The target was the catalytic domain of a dual specificity phosphatase from Planctomycetia: MRRLPGCSLWLGHAGDARDVPALRAAGIEAVVELAIDEAPAALPRDLARGRFPLVDGAGNPPWLLRAAVDMVALSLRANVPTLVCCGAGMSRTPAVAGAAIAMVLGCSPDEALAIAVEGGPADVSPNLWRDLSVLLDGGTGDVPDSGLGP

The starting binder was a helical miniprotein of 75 residues: RKLSAREKFNLVMALLKIAKENPDGDEEKMRAQAYEVIKPLFDQGLAADSIMATIGDVANPLIRRIAMEVAEELQ

In silico complex, binder last:
């Protein structure tokens, strides 16, 4: 896992969530698990956790994407040392981290993604990123009355 | 010139770090730390209104107020 420059957010893969000594050494207080294809990690009871089982691509429900992004945005705003992880740590992880940065700063989704991928390899699914970008445009506080149901 | 997205991120995160590291709310210490974060931005010629707008996005009320006061003195 790697720490994102300038904050307490860590980006990693499913194996990093299983390495409890490394989580403790990094001072991790929360873990966000994003991979539907990974079993939940066995975490100590004192770590906060959220599991948001995303596919690496299109078709994730918007509420699930929003919930994942909201948890990471909250950890950024509270400066909580947090691991975000998926299977390989190269797509769902930087995508959700980038969307959370966009939400915190109010900057464009692509600018925020550039921050999230800085300093490490990434291979973000274009379809996943498109879905997250659409969410960010529509989710900032105003929901159109144009037929969006509950 | 306006802050880039990277510069905004660095400023917001640095201020939130100051708040977390000063849970007792020692305003003199927080102000000195905020000064060291903010002064270089003015020295680089970044626009005061862009700096202040970015400070306004900081979720912690105490460090937001202290940082705004520092920026107002430096502009």
């Amino acid at each position: 896992m790697r720490r994102l420059p300038g904050c307490s957010l860590w980006l990693g893969h499913a194996g990093d969530a299983r390495d409890v000594p490394a989580l403790r050494a990094a001072g991790i207080e929360a873990v966000v698990e994003l991979a539907i294809d990974e079993a939940p990690a066995a975490l100590p009871r004192d770590l906060a956790r959220g599991r948001f089982p995303l596919v690496d691509g299109a078709g994730n429900p918007p509420w699930l994407l929003r919930a994942a992004v909201d948890m990471v945005a909250l950890s950024l705003r509270a400066n909580v040392p947090t691991l975000v992880c998926c299977g390989a740590g190269m797509s769902r992880t930087p995508a959700v981290a980038g969307a959370a940065i966009a939400m915190v700063l109010g900057c464009s989704p692509d600018e925020a993604l550039a921050i999230a991928v800085e300093g490490g390899p990434a291979d973000v699914s274009p379809n996943l990123w498109r879905d997250l970008s659409v969410l960010l445009d529509g989710g900032t506080g105003d929901v159109p009355d144009s037929g969006l149901g509950p | 010139r306006k802050l880039s997205a990277r510069e905004k991120f660095n400023l917001v995160m640095a201020l939130l770090k100051i708040a977390k590291e000063n849970p007792d709310g020692d305003e003199e210490k927080m102000r000195a730390q905020a000064y060291e974060v903010i002064k270089p931005l003015f020295d680089q010629g970044l626009a005061a209104d862009s700096i202040m707008a970015t400070i306004g996005d900081v979720a912690n009320p105490l460090i937001r107020r202290i940082a705004m006061e520092v920026a107002e003195e430096l502009q």

The site combined hydrophobic target residues (Cys7, Leu76, Ile101, Leu105 and Ile115) with polar ones, including Arg77, Asn79, Glu111 and Glu118. The binder met it with helix 1, laying Phe9, Val12 and Met13 against the hydrophobic group. Binder residues Ala5 and Arg6 flanked this patch on one side, and Leu16 and Lys20 on the other.

All structures and changes in binding described here were predicted by computation, and none was measured. Each design made one replacement in the template, meaning the best binder so far, and was compared with it.

## Design 1: A5Q

Predicted binding was reduced by A5Q. The binder's Ala5 had rested against target Glu111, and glutamine did too, but binder Val12 lost its contact with target Leu105. The longer side chain may have shifted helix 1 on the hydrophobic patch.

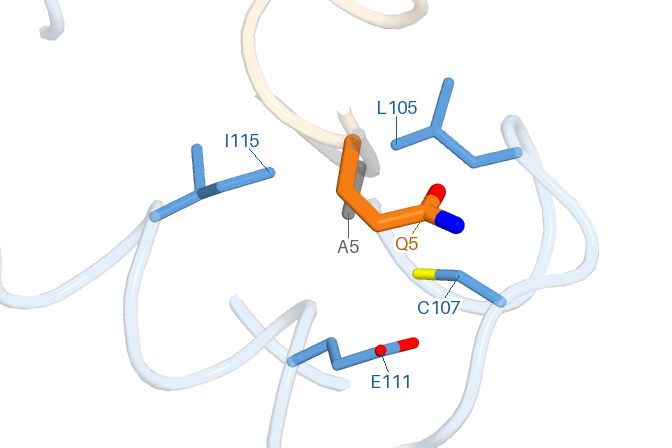
A5Q, with the old side chain in gray, the new one in orange, and target Leu105, Cys107, Glu111 and Ile115 in blue. Each close-up shows one of several predicted models, with close polar atoms joined by dashes; the text follows the consensus of the predictions, so the two can differ.

## Design 2: R6P

The calculation strongly disfavored R6P. The binder's Arg6 had formed a salt bridge with target Glu118 and a hydrogen bond to the backbone of target Pro5. The proline variant could not be placed reliably on the target. Proline can supply neither side-chain interaction, and it may also have disturbed helix 1.

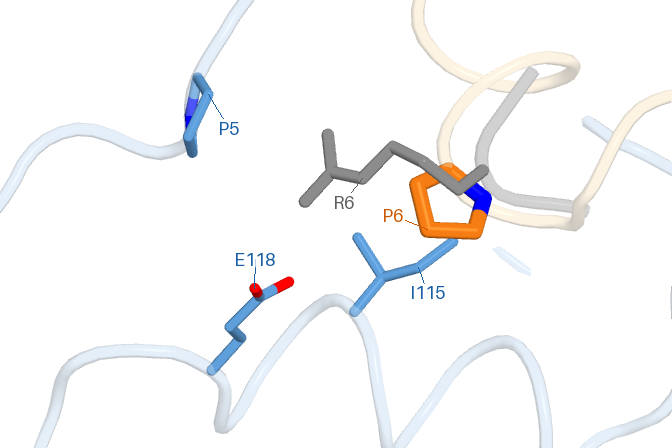
R6P beside target Pro5, Ile115 and Glu118.

## Design 3: N10A

N10A left predicted binding essentially unchanged. Asn10, on binder helix 1, had only grazed target Gly6, and alanine made no consistent contact, so the amide apparently contributed little. The template kept asparagine.

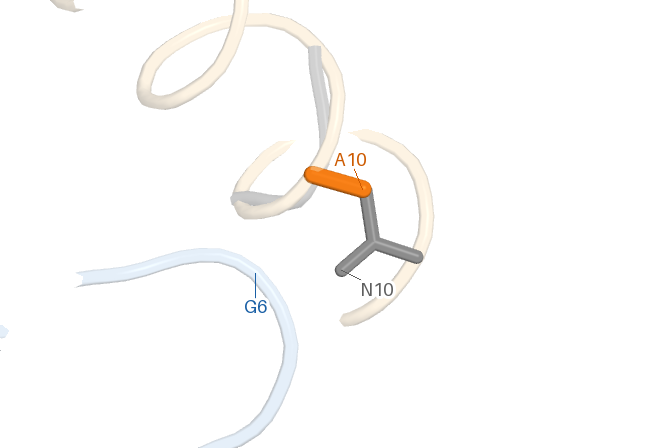
N10A near target Gly6.

## Design 4: K17P

With K17P, the modelled interface deteriorated. The binder's Lys17 had scarcely reached target Asn79. Proline settled against that residue, but binder Lys20 stopped packing there. Because proline lacks the backbone NH needed for helical hydrogen bonding, it probably distorted this stretch of helix 1.

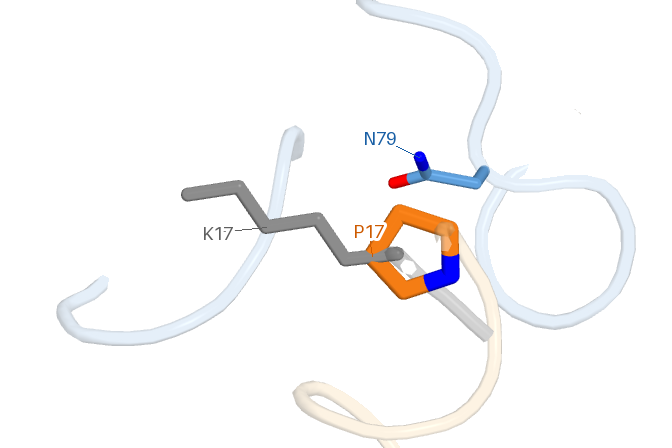
K17P shown with target Asn79.

## Design 5: A5K

A5K underperformed in silico by a wide margin. Lysine might seem a natural partner for target Glu111, which the binder's Ala5 touched, yet no dependable bound arrangement emerged. As with glutamine, the extra bulk was a plausible cause.

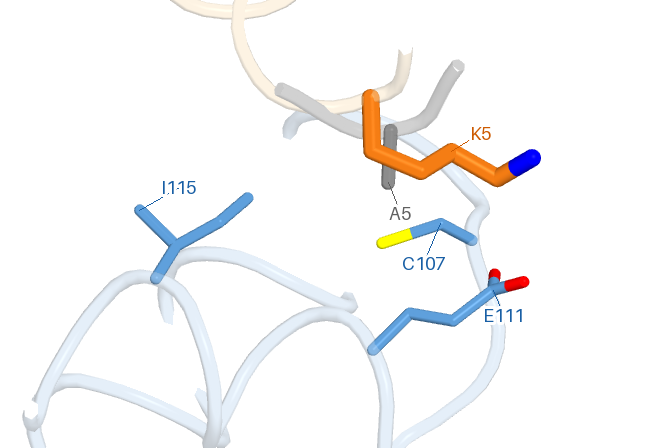
A5K alongside target Cys107, Glu111 and Ile115.

## Design 6: A5E

The modelled interaction got weaker with A5E. Glutamate preserved alanine's contact with target Glu111 but brought two negative charges together. Repulsion was probably only part of the cost: neutral, positive and negative replacements had all lost to alanine, suggesting that the position suited a small side chain.

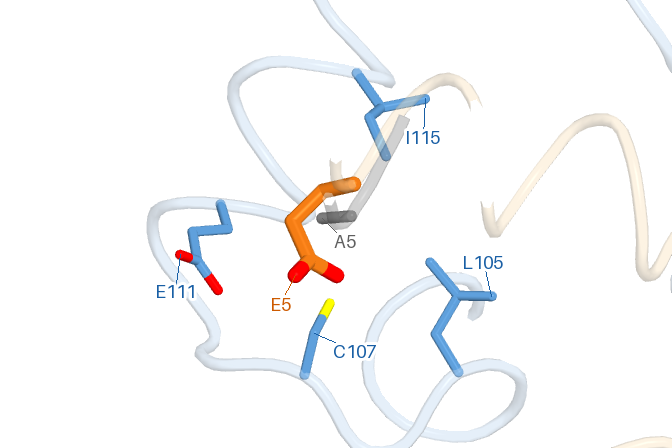
A5E near target Leu105, Cys107, Glu111 and Ile115.

## Design 7: R6M

R6M reduced predicted binding. Methionine could not reproduce arginine's bonds to target Glu118 and the Pro5 backbone, and the binder's placement became uncertain. Since methionine is comfortable in helices, this result pointed more directly than proline's to the value of those polar contacts. The starting binder remained the template.

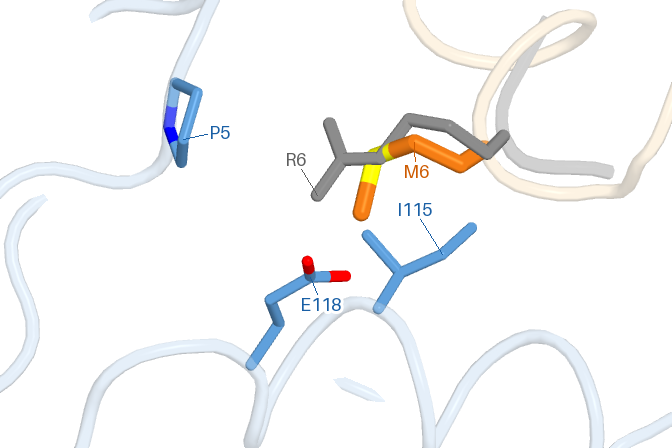
R6M with target Pro5, Ile115 and Glu118.

## Design 8: L16N

Predicted binding was improved by L16N. Leu16, on binder helix 1, had leaned on target Arg77. Asparagine kept that contact and added a hydrogen bond to the backbone of target Leu76. An amide can pair with an exposed backbone group as leucine cannot, which likely explained the gain. This design became the template.

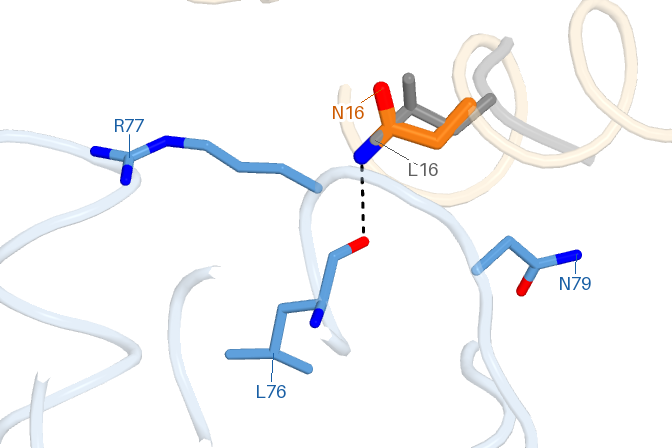
L16N beside target Leu76, Arg77 and Asn79.

## Design 9: K20R

K20R outperformed the template in silico and was carried forward. In that template, binder Lys20 formed a salt bridge with target Glu29, lay against target Asn79 and hydrogen-bonded to its backbone. Arginine did the same, so the contacts alone did not explain the gain. Its broad guanidinium group may have spanned the two partners with better geometry.

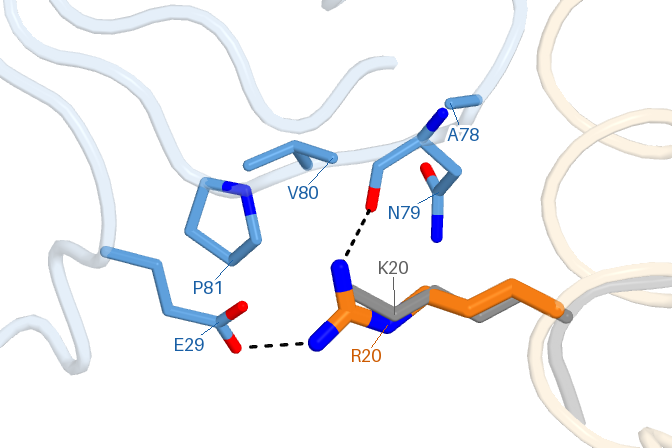
K20R with target Glu29, Ala78, Asn79, Val80 and Pro81.

## Design 10: D57R

The modelled interaction got stronger with D57R. Asp57, on binder helix 3, had only brushed target Val104 and Leu105. Arginine lay against Leu105 and hydrogen-bonded to the backbones of target Met103, Val104 and Leu105.

These residues ended a target helix, where backbone carbonyls typically lack helical partners. Such a spot suits a positive hydrogen-bond donor better than a negative carboxylate, and arginine probably acted as a cap. The template now carried L16N, K20R and D57R.

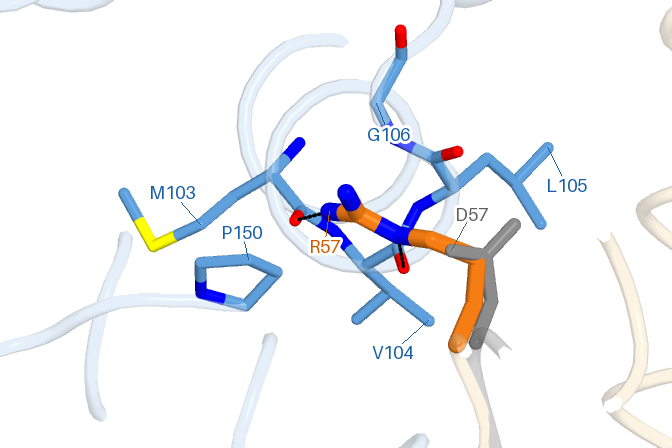
D57R near target Met103, Val104, Leu105 and Gly106.

## Design 11: R20T

R20T was disfavored by the calculation. Threonine made a hydrogen bond to target Asn79 but gave up arginine's packing and backbone bond there, along with the salt bridge to target Glu29. The binder's Lys17 also lost its packing on Asn79. Threonine was presumably too short, and lacked the charge, to engage both partners, and Arg20 stayed.

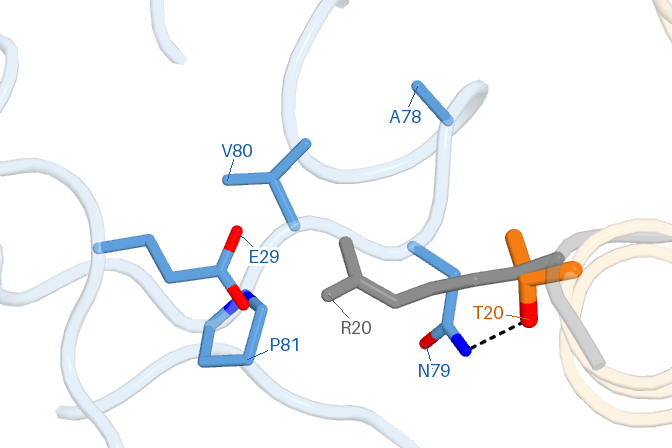
R20T alongside target Glu29, Ala78, Asn79, Val80 and Pro81.

## Design 12: K17R

K17R made no appreciable difference to predicted binding. Arginine rested on target Asn79 just as lysine did in this template. The binder's Arg6 picked up a contact with target Ile115, without evident benefit, and Lys17 was retained.

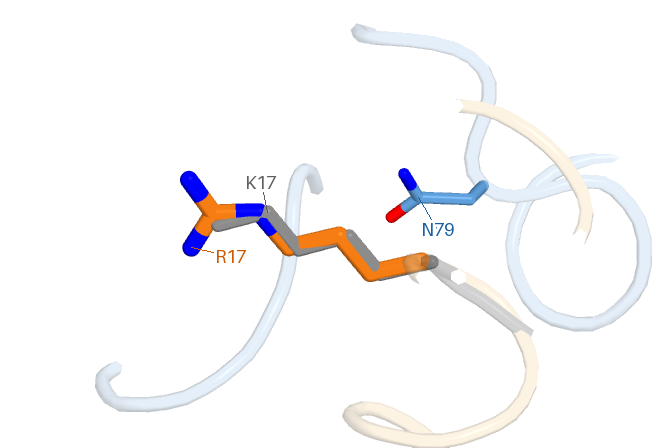
K17R next to target Asn79.

## Design 13: K8R

The calculation was indifferent to K8R. Lys8, on binder helix 1, had lain against target Leu105, whereas arginine formed a salt bridge with target Glu111 instead. One interaction seemed to have been traded for another of similar worth, and the replacement was not kept.

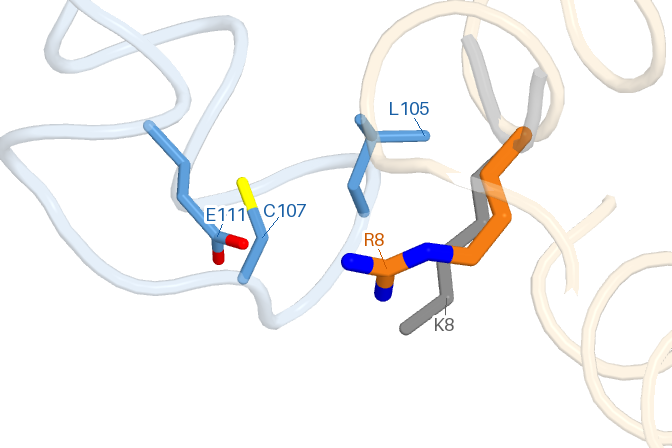
K8R with target Leu105, Cys107 and Glu111.

## Design 14: A59V

With A59V, the modelled interaction held steady. Both alanine and valine touched target Arg77 from a binder loop. The larger side chain found no additional partner, and alanine remained.

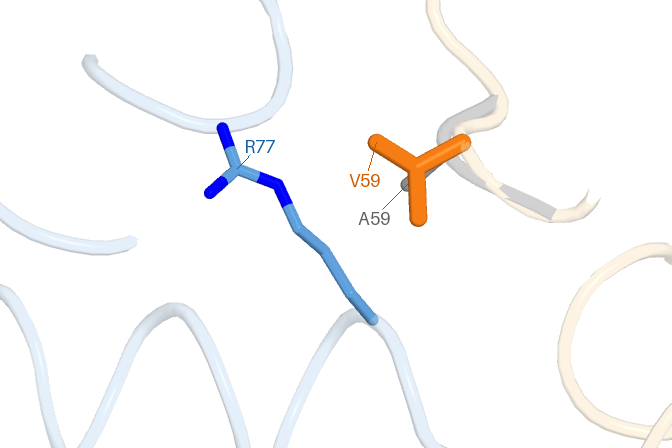
A59V beside target Arg77.

## Design 15: A47S

A47S performed about as well as the template in silico and was not adopted. Neither residue at this binder loop position made a lasting contact with the target, so the added hydroxyl apparently had nothing to offer the interface.

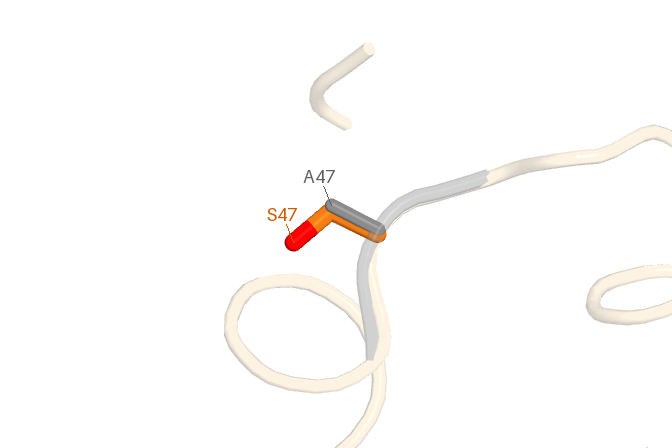
A47S, with no target residue close enough to be drawn.

## Design 16: R6K

Predicted binding stayed about level after R6K. Lysine preserved both the salt bridge to target Glu118 and the hydrogen bond to the backbone of target Pro5. Set beside proline and methionine, this suggested that a long, positively charged donor was what mattered. The template kept arginine.

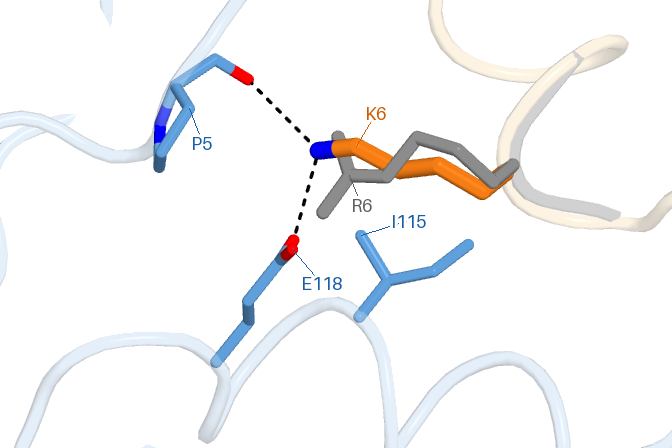
R6K near target Pro5, Ile115 and Glu118.

## Design 17: M68I

M68I was neither favored nor disfavored by the calculation. Met68, on binder helix 4, had no persistent contact with the target, and isoleucine gained none. The template was left as it was.

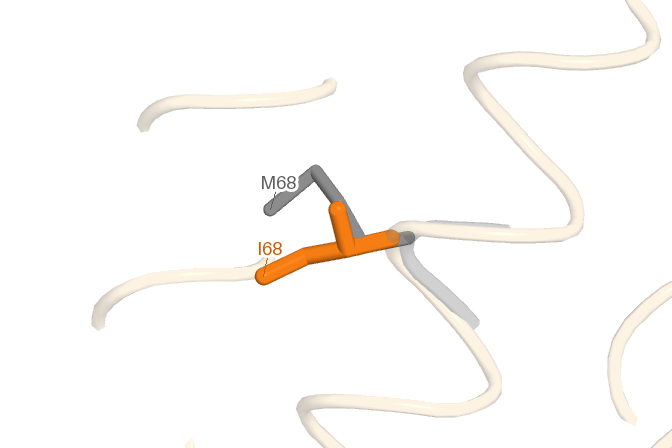
M68I, with no target residue within drawing range.

## Design 18: K17Q

K17Q left the modelled interaction about as strong as before. Glutamine exchanged lysine's packing on target Asn79 for a hydrogen bond. Binder Phe9 and Met13 gained contacts with target Leu76 and Asn79, respectively, and binder Asn16 gained a hydrogen bond to the backbone of target Arg77. Meanwhile, binder Arg20 lost its bond to the Asn79 backbone. These changes may have cancelled out, and the replacement was not kept.

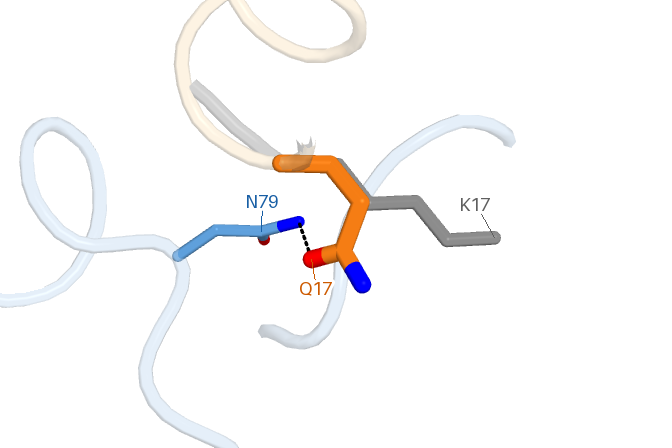
K17Q shown with target Asn79.

## The final template

The best binder overall was design 10, which combined L16N, K20R and D57R and far outperformed the start in silico: RKLSAREKFNLVMALNKIARENPDGDEEKMRAQAYEVIKPLFDQGLAADSIMATIGRVANPLIRRIAMEVAEELQ

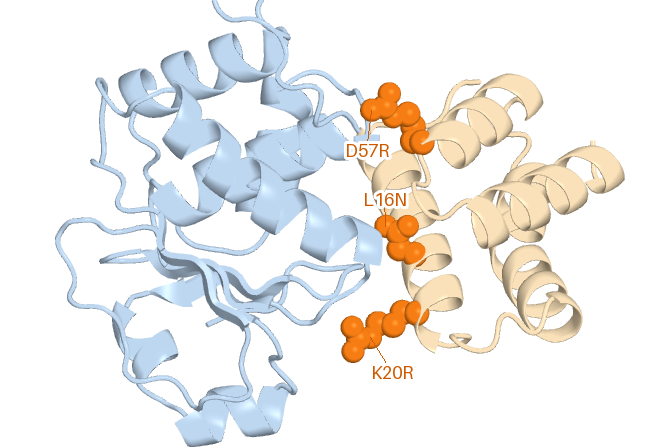
The final complex, with the target in pale blue, the binder in pale orange, and the L16N, K20R and D57R side chains as orange spheres.

In this confidently modelled interface, binder Phe9 packed against target Cys7, Ile101, Leu105 and Ile115, binder Val12 against Leu105, and binder Met13 against Cys7 and Leu76. These three positions were never varied, so the case for keeping them hydrophobic rested on their contacts alone.

Around that patch, the predictions favored side chains able to hydrogen-bond to the target's backbone. At binder position 6 this meant arginine or lysine, reaching target Pro5 and pairing with Glu118. Position 16 did better with asparagine, bonded to target Leu76. Arginine was preferred at position 20, between target Glu29 and Asn79, and at position 57, against the target helix ending at Leu105. Binder positions 8, 10, 47, 59 and 68 tolerated the one replacement tried at each, and position 17 accepted arginine or glutamine.

The predictions also favored keeping a small residue at position 5, avoiding proline at positions 6 and 17 in helix 1, and not giving up the long, positive side chains at positions 6 and 20.